# Fitting a minibinder to a bacterial nucleotidyltransferase domain

A phenylalanine projects from a helix of our target, a bacterial polymerase beta nucleotidyltransferase domain-containing protein. Leucines follow it along the helix, and a strand carrying aspartates runs nearby. What should a 75-residue minibinder place against such a surface?

Target sequence: MTKPIHEIQQAYPADVARNLARAVAILKAGGCQEVYLFGSTATGTRHVGSDLDFAVRGCPPHAFFQLLGQLLSELEHPVDLVDLDLSSPFVEALLSSEELVYLG

Starting binder: MILEQYKIVDGKRYLVRGELEKMSDEYVEITLRAIRRGVVVFTLIRFAFIHPGVEEDAKGFFQVFVDNAKKKVNN

That phenylalanine is target Phe65. The binder has a Phe65 of its own, so watch which chain is meant. Every structure here is computed, and every binding outcome is inferred from those models without any measurement. Each variant is made from the baseline, the best design so far, and compared with it.

## 1. Ile30Glu and Phe49Leu

Ile30, on the binder's third strand, rests against target Phe65. Binder Phe49, on the fourth strand, touches target Pro61, Asp83, Asp85 and Leu86. We need a binder at least as good as the baseline. Does Ile30Glu with Phe49Leu clear that bar?

Prediction: No, it falls far short.

The model cannot place this variant reliably. Glutamate probably brings a charge into a hydrophobic contact, while leucine covers less surface than the ring did. Either could be responsible.

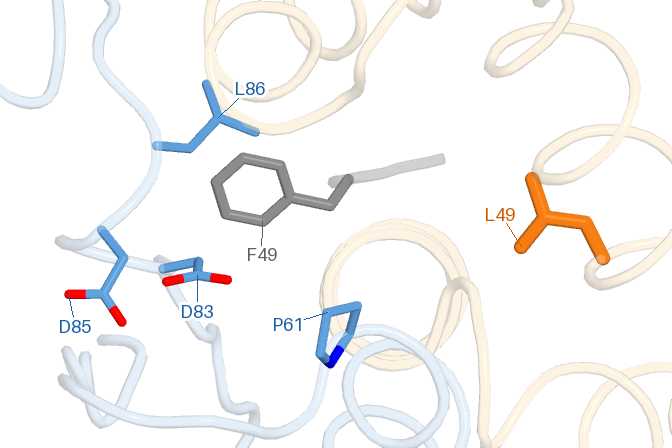
Phe49Leu laid onto the baseline pose, with the old side chain gray, the new one orange, and target Pro61, Asp83, Asp85 and Leu86 blue. Throughout, dashed lines are the polar contacts of just the one model drawn; some don't hold up in repeat predictions, and the text doesn't count them.

## 2. His51Asn

His51 sits in a binder loop against target Pro61 and His62. In which direction does His51Asn push binding?

Prediction: Downward.

Asparagine keeps the contact with target His62 but loses Pro61. The smaller amide probably covers this end of the target helix less well than a ring.

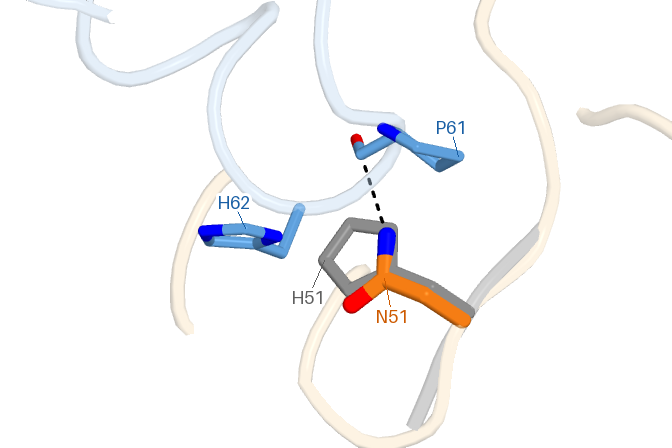
His51Asn beside target Pro61 and His62.

## 3. Phe61Leu

Phe61, on the binder's helix, lies against target Phe65, Leu68 and Gly69. Does Phe61Leu raise binding?

Prediction: It doesn't; computed binding is about flat.

Leucine keeps target Phe65 and Leu68 but gives up Gly69. Binder Leu20 now reaches target Phe65, while binder Phe49 loses target Asp83 and binder Phe65 loses target Leu72. These shifts may cancel. The baseline is unchanged.

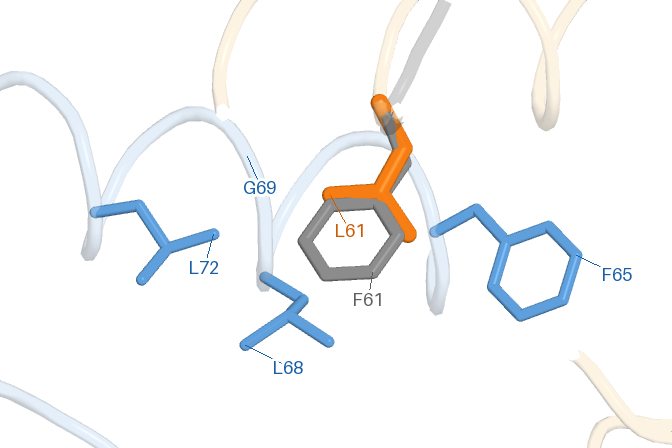
Phe61Leu with target Phe65, Leu68, Gly69 and Leu72.

## 4. Phe49Tyr

Phe49Tyr adds a hydroxyl to the binder ring that sits among target Pro61, Asp83, Asp85 and Leu86. Should we consider this variant a downgrade?

Prediction: Yes, a downgrade.

Tyrosine forms a hydrogen bond to the backbone of target Asp85 but loses Asp83, and binder His51 loses target Pro61. Accommodating the hydroxyl seems to cost more in packing than the bond repays.

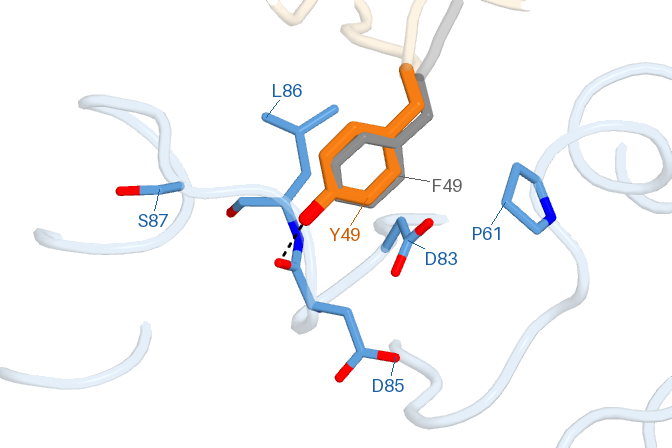
Phe49Tyr among target Pro61, Asp83, Asp85, Leu86 and Ser87.

## 5. Asn68Leu and Lys71Val

Late in the binder's helix, Asn68 touches target Leu72, and Lys71 hydrogen-bonds to the backbone of target Leu72 and Leu75. Is Asn68Leu with Lys71Val at least as good as the baseline?

Prediction: No, it falls short.

No dependable arrangement of the complex emerges. Valine's side chain cannot donate lysine's hydrogen bonds, which is a plausible cost, although the leucine may contribute too.

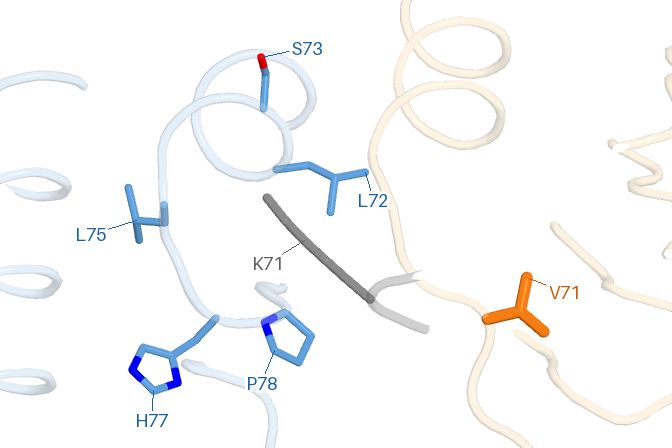
Lys71Val laid onto the baseline pose, near target Leu72, Ser73, Leu75 and Pro78.

## 6. Asn68Trp and Lys71Leu

Take the same binder pair, Asn68 against target Leu72 and Lys71 bonded to the target backbone. Which way do the bulkier Asn68Trp and Lys71Leu push binding?

Prediction: Downward.

Again the binder's placement is uncertain. Both hydrophobic pairs fare poorly, suggesting that the end of the target helix wants a polar partner in at least one of these positions.

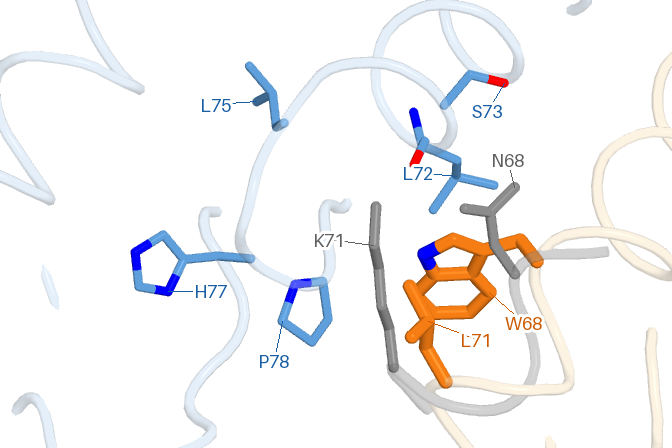
Asn68Trp and Lys71Leu near target Leu72, Ser73, Leu75 and Pro78.

## 7. Phe42Tyr and Arg46Thr

On the binder's fourth strand, Phe42 has no consistent partner, while Arg46 lies against target Asp80 and Val82, forming a salt bridge with the aspartate. Do Phe42Tyr and Arg46Thr together raise binding?

Prediction: They do, by a wide margin.

Tyr42 hydrogen-bonds to target Asp51. Thr46 touches target Phe64 and bonds to the backbone of target Leu81. Binder Tyr27 and Leu44 gain target Ser88 and Asp80, respectively, and binder Asn68 bonds to target Ser73, though binder Lys72 loses its salt bridge to target Asp51.

A closer, hydrogen-bonded fit along the strand may outweigh the lost salt bridges, but we cannot divide the credit. Both substitutions enter the baseline.

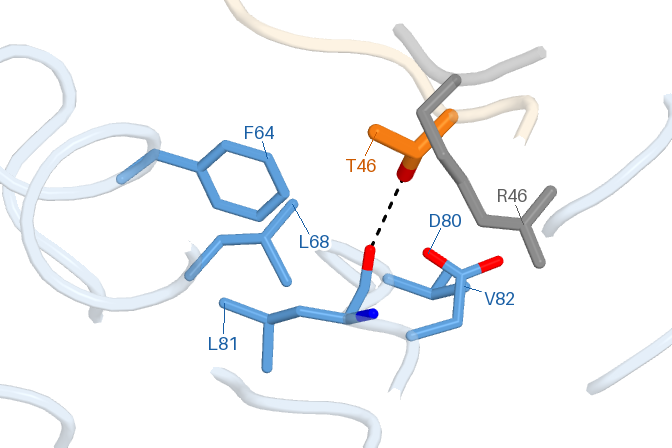
Arg46Thr with target Phe64, Leu68, Asp80, Leu81 and Val82.

## 8. Ala58Glu

Ala58, on the binder's helix, sets its methyl group against target Phe65. Is Ala58Glu a step down from the baseline?

Prediction: Yes, a large one.

The model finds no convincing way to seat the variant. A long, charged side chain probably has neither room nor enough water beside the target's ring.

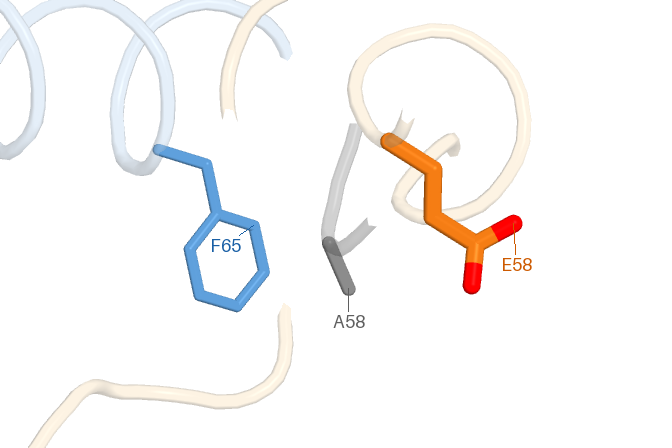
Ala58Glu beside target Phe65.

## 9. Asn68Leu

Binder Asn68 now hydrogen-bonds to target Ser73. Does Asn68Leu on its own meet the baseline's standard?

Prediction: No, it falls below it.

Leucine touches target Leu72 and Ser73 but cannot keep the bond. Hydrogen bonds from binder Tyr42 to target Asp51 and from binder Lys71 to the target Ser73 backbone also disappear, as does binder Phe65's contact with target Leu72. Added hydrophobic surface seems a poor exchange for this polar network.

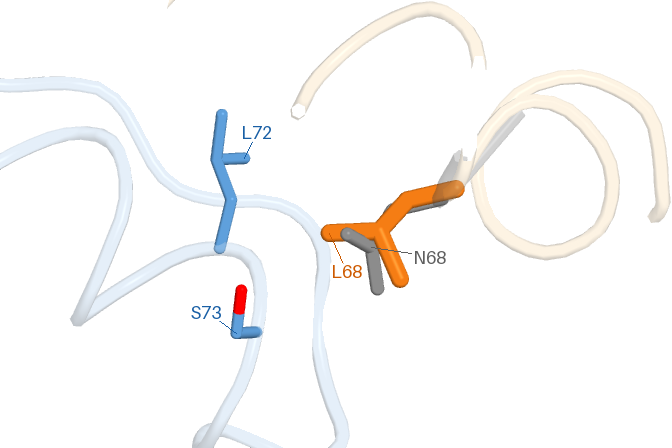
Asn68Leu beside target Leu72 and Ser73.

## 10. His51Arg and Phe65Met

In this baseline, binder His51 touches target His62, and Phe65 on the binder's helix leans on target Leu72. Where do His51Arg and Phe65Met take binding?

Prediction: Sharply downward.

Arginine contacts target Pro61 and His62 and bonds to the Pro61 backbone, but methionine finds no lasting contact. Binder Tyr27 loses target Leu86, and binder Thr46 and Ala48 lose target Phe64. Such scattered losses suggest a shift in how the binder sits.

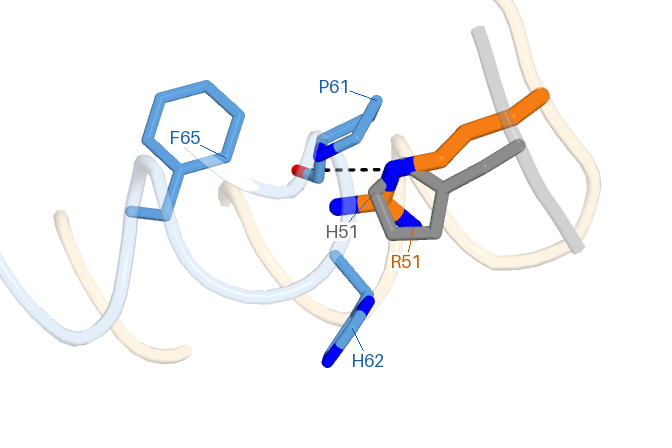
His51Arg with target Pro61, His62 and Phe65.

## 11. His51Arg

Now change only binder His51, the loop residue against target His62. Does His51Arg raise binding?

Prediction: It doesn't; modelled binding stays about level.

Arginine makes the same contacts as in the previous variant, perhaps offset by binder Ala48 losing target Phe64 and binder Phe49 losing target Asp83. The previous drop therefore points to Phe65Met, alone or in combination with arginine. The baseline keeps histidine.

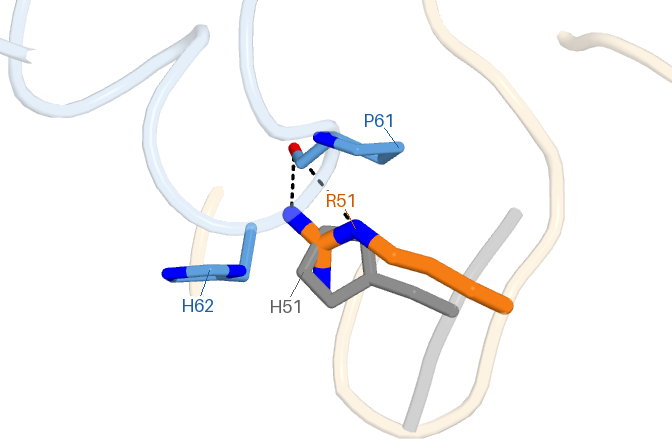
His51Arg beside target Pro61 and His62.

## 12. Phe61Leu on the current baseline

With Tyr42 and Thr46 in the binder, its Phe61 touches target Phe65, Leu68, Gly69 and Leu72. Should Phe61Leu count as a downgrade here?

Prediction: No, an upgrade.

Leucine holds target Phe65 and Leu68, and binder Leu20 and Val28 both gain contact with target Phe65. Binder Tyr27, Leu44 and Thr46 lose target Ser88, Asp80 and Phe64, respectively. The smaller side chain may let the binder's sheet close around the target's ring.

This substitution is neutral in variant 3, so its value appears to depend on its surroundings. Leu61 joins the baseline.

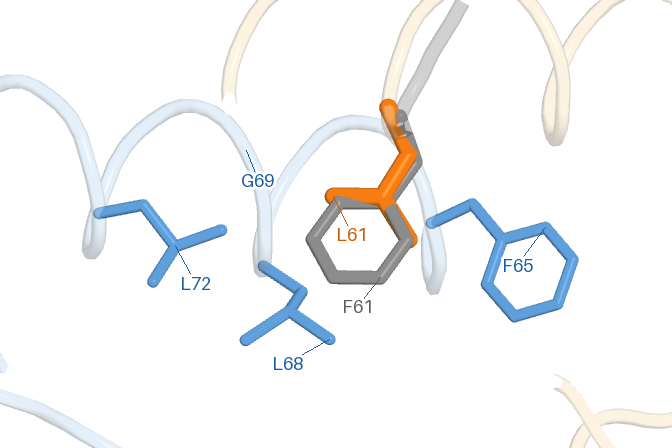
Phe61Leu against target Phe65, Leu68, Gly69 and Leu72.

## 13. Leu44Val and His51Asn

Leu44, on the binder's fourth strand, only grazes target Leu68, Leu72, Val79 and Asp80. Binder His51 meets target Pro61 and His62. Does Leu44Val with His51Asn at least match the baseline?

Prediction: No, it falls short.

Valine no longer reaches target Leu72, and asparagine merely brushes its partners. Binder Phe49 loses target Asp83, and binder Phe65 loses target Leu72. Shorter side chains probably loosen the fit, though His51Asn is unfavorable alone in variant 2, so valine's share is unclear.

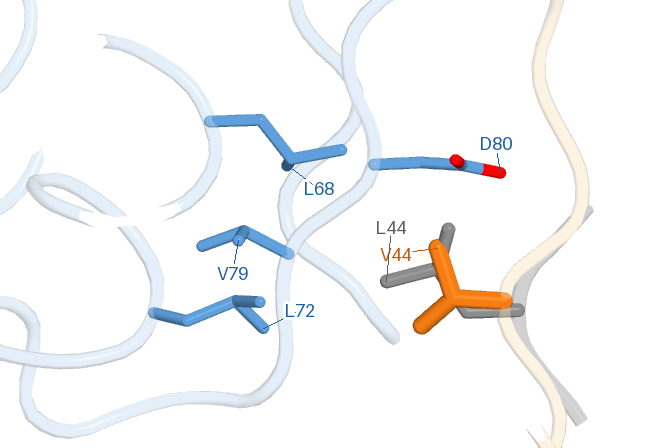
Leu44Val near target Leu68, Leu72, Val79 and Asp80.

## 14. Leu61Met and Phe65His

Binder Leu61 contacts target Phe65 and Leu68, and binder Phe65 contacts target Leu72. In which direction do Leu61Met and Phe65His move binding?

Prediction: Downward.

Methionine keeps leucine's partners and adds target Leu72, while histidine makes no stable contact. Some packing appears elsewhere, but binder Leu20 and Val28 leave target Phe65, and binder Tyr42 leaves target Pro78. As in variant 10, removing the binder's phenylalanine may unsettle the interface, though neither substitution is tested alone.

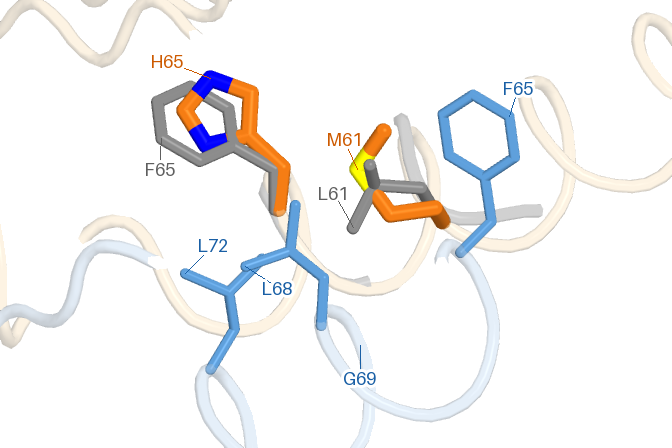
Leu61Met and Phe65His with target Phe65, Leu68, Gly69 and Leu72.

## 15. Leu20His and Ala58Ser

Leu20, on the binder's second strand, and Ala58, on its helix, both press on target Phe65. Do Leu20His and Ala58Ser raise binding?

Prediction: They don't; they lower expected binding greatly.

Histidine makes no persistent contact, and serine only skims the ring. Binder Val28 also loses target Phe65, while binder Tyr27 and Phe49 lose target Leu86 and Asp83, respectively. The likely cause is added polarity in a hydrophobic pocket, from either substitution or both.

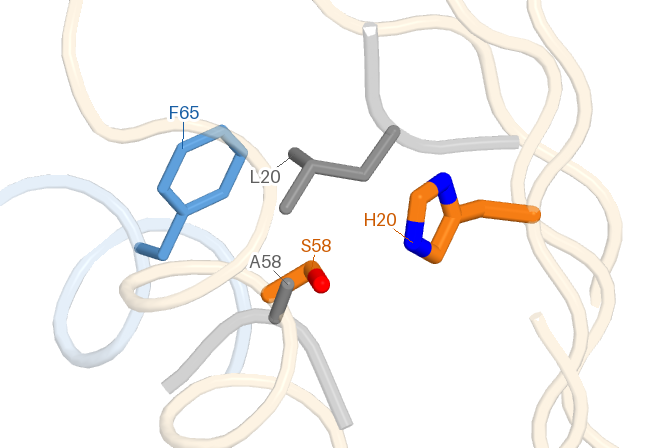
Leu20His and Ala58Ser around target Phe65.

## 16. Arg37Lys and Lys72Met

Arg37, in a binder loop, has no regular contact with the target. Lys72, near the end of the binder's helix, touches target Pro78. Is Arg37Lys with Lys72Met a downgrade?

Prediction: No, an upgrade.

Lys37 likewise finds no partner, while Met72 settles on target Leu72 and binder Phe65 loses that contact. Binder Tyr42 and Leu44 gain packing against target Asp51 and Asp80, respectively. A flexible, nonpolar methionine plausibly suits the target leucine, but no variant separates the substitutions. Both are carried forward.

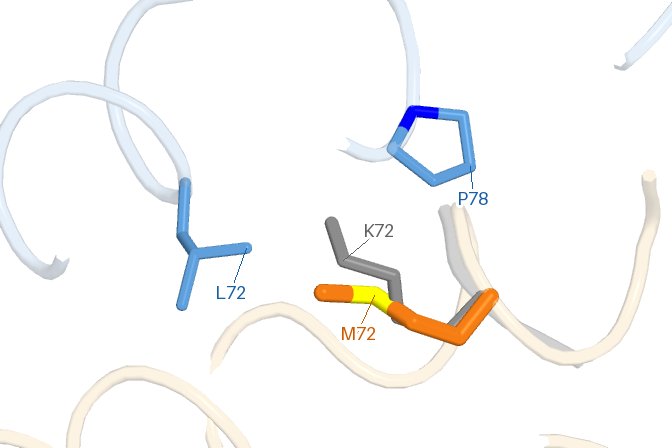
Lys72Met with target Leu72 and Pro78.

## What does this target want?

Variant 16 is the best design overall and is predicted to bind far better than the start. It carries Arg37Lys, Phe42Tyr, Arg46Thr, Phe61Leu and Lys72Met.

Final binder: MILEQYKIVDGKRYLVRGELEKMSDEYVEITLRAIRKGVVVYTLITFAFIHPGVEEDAKGLFQVFVDNAKKMVNN

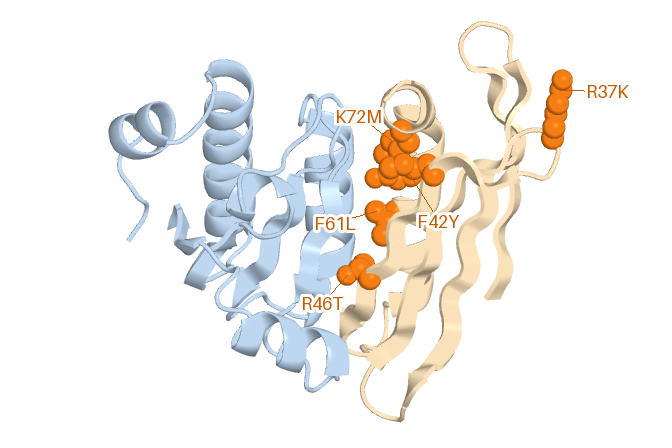
The final complex, with the target pale blue, the binder pale orange and side chains that differ from the start as orange spheres.

The predictions favor a snug, mostly hydrophobic pocket for target Phe65, lined by binder Leu20, Val28, Ile30, Ala48, Val54, Ala58 and Leu61. Beside it, they prefer phenylalanine to tyrosine at binder position 49, and histidine or arginine to asparagine at 51.

Around that core, they favor well-placed hydrogen bonds: binder Tyr42 and Thr46, as a pair, to target Asp51 and the Leu81 backbone, and binder Lys71 to the end of the target helix. On the binder's helix they also favor keeping Asn68 and Phe65, although the final contacts do not explain why, and they favor Met72 when it comes with Lys37.

What the predictions advise against is charged or polar replacements in the pocket at binder positions 20, 30 and 58, hydrophobic replacements at 68 and 71, and removal of the phenylalanine at 65. Of these, only Ala58Glu and Asn68Leu are tested alone, so they are the clearest substitutions to avoid.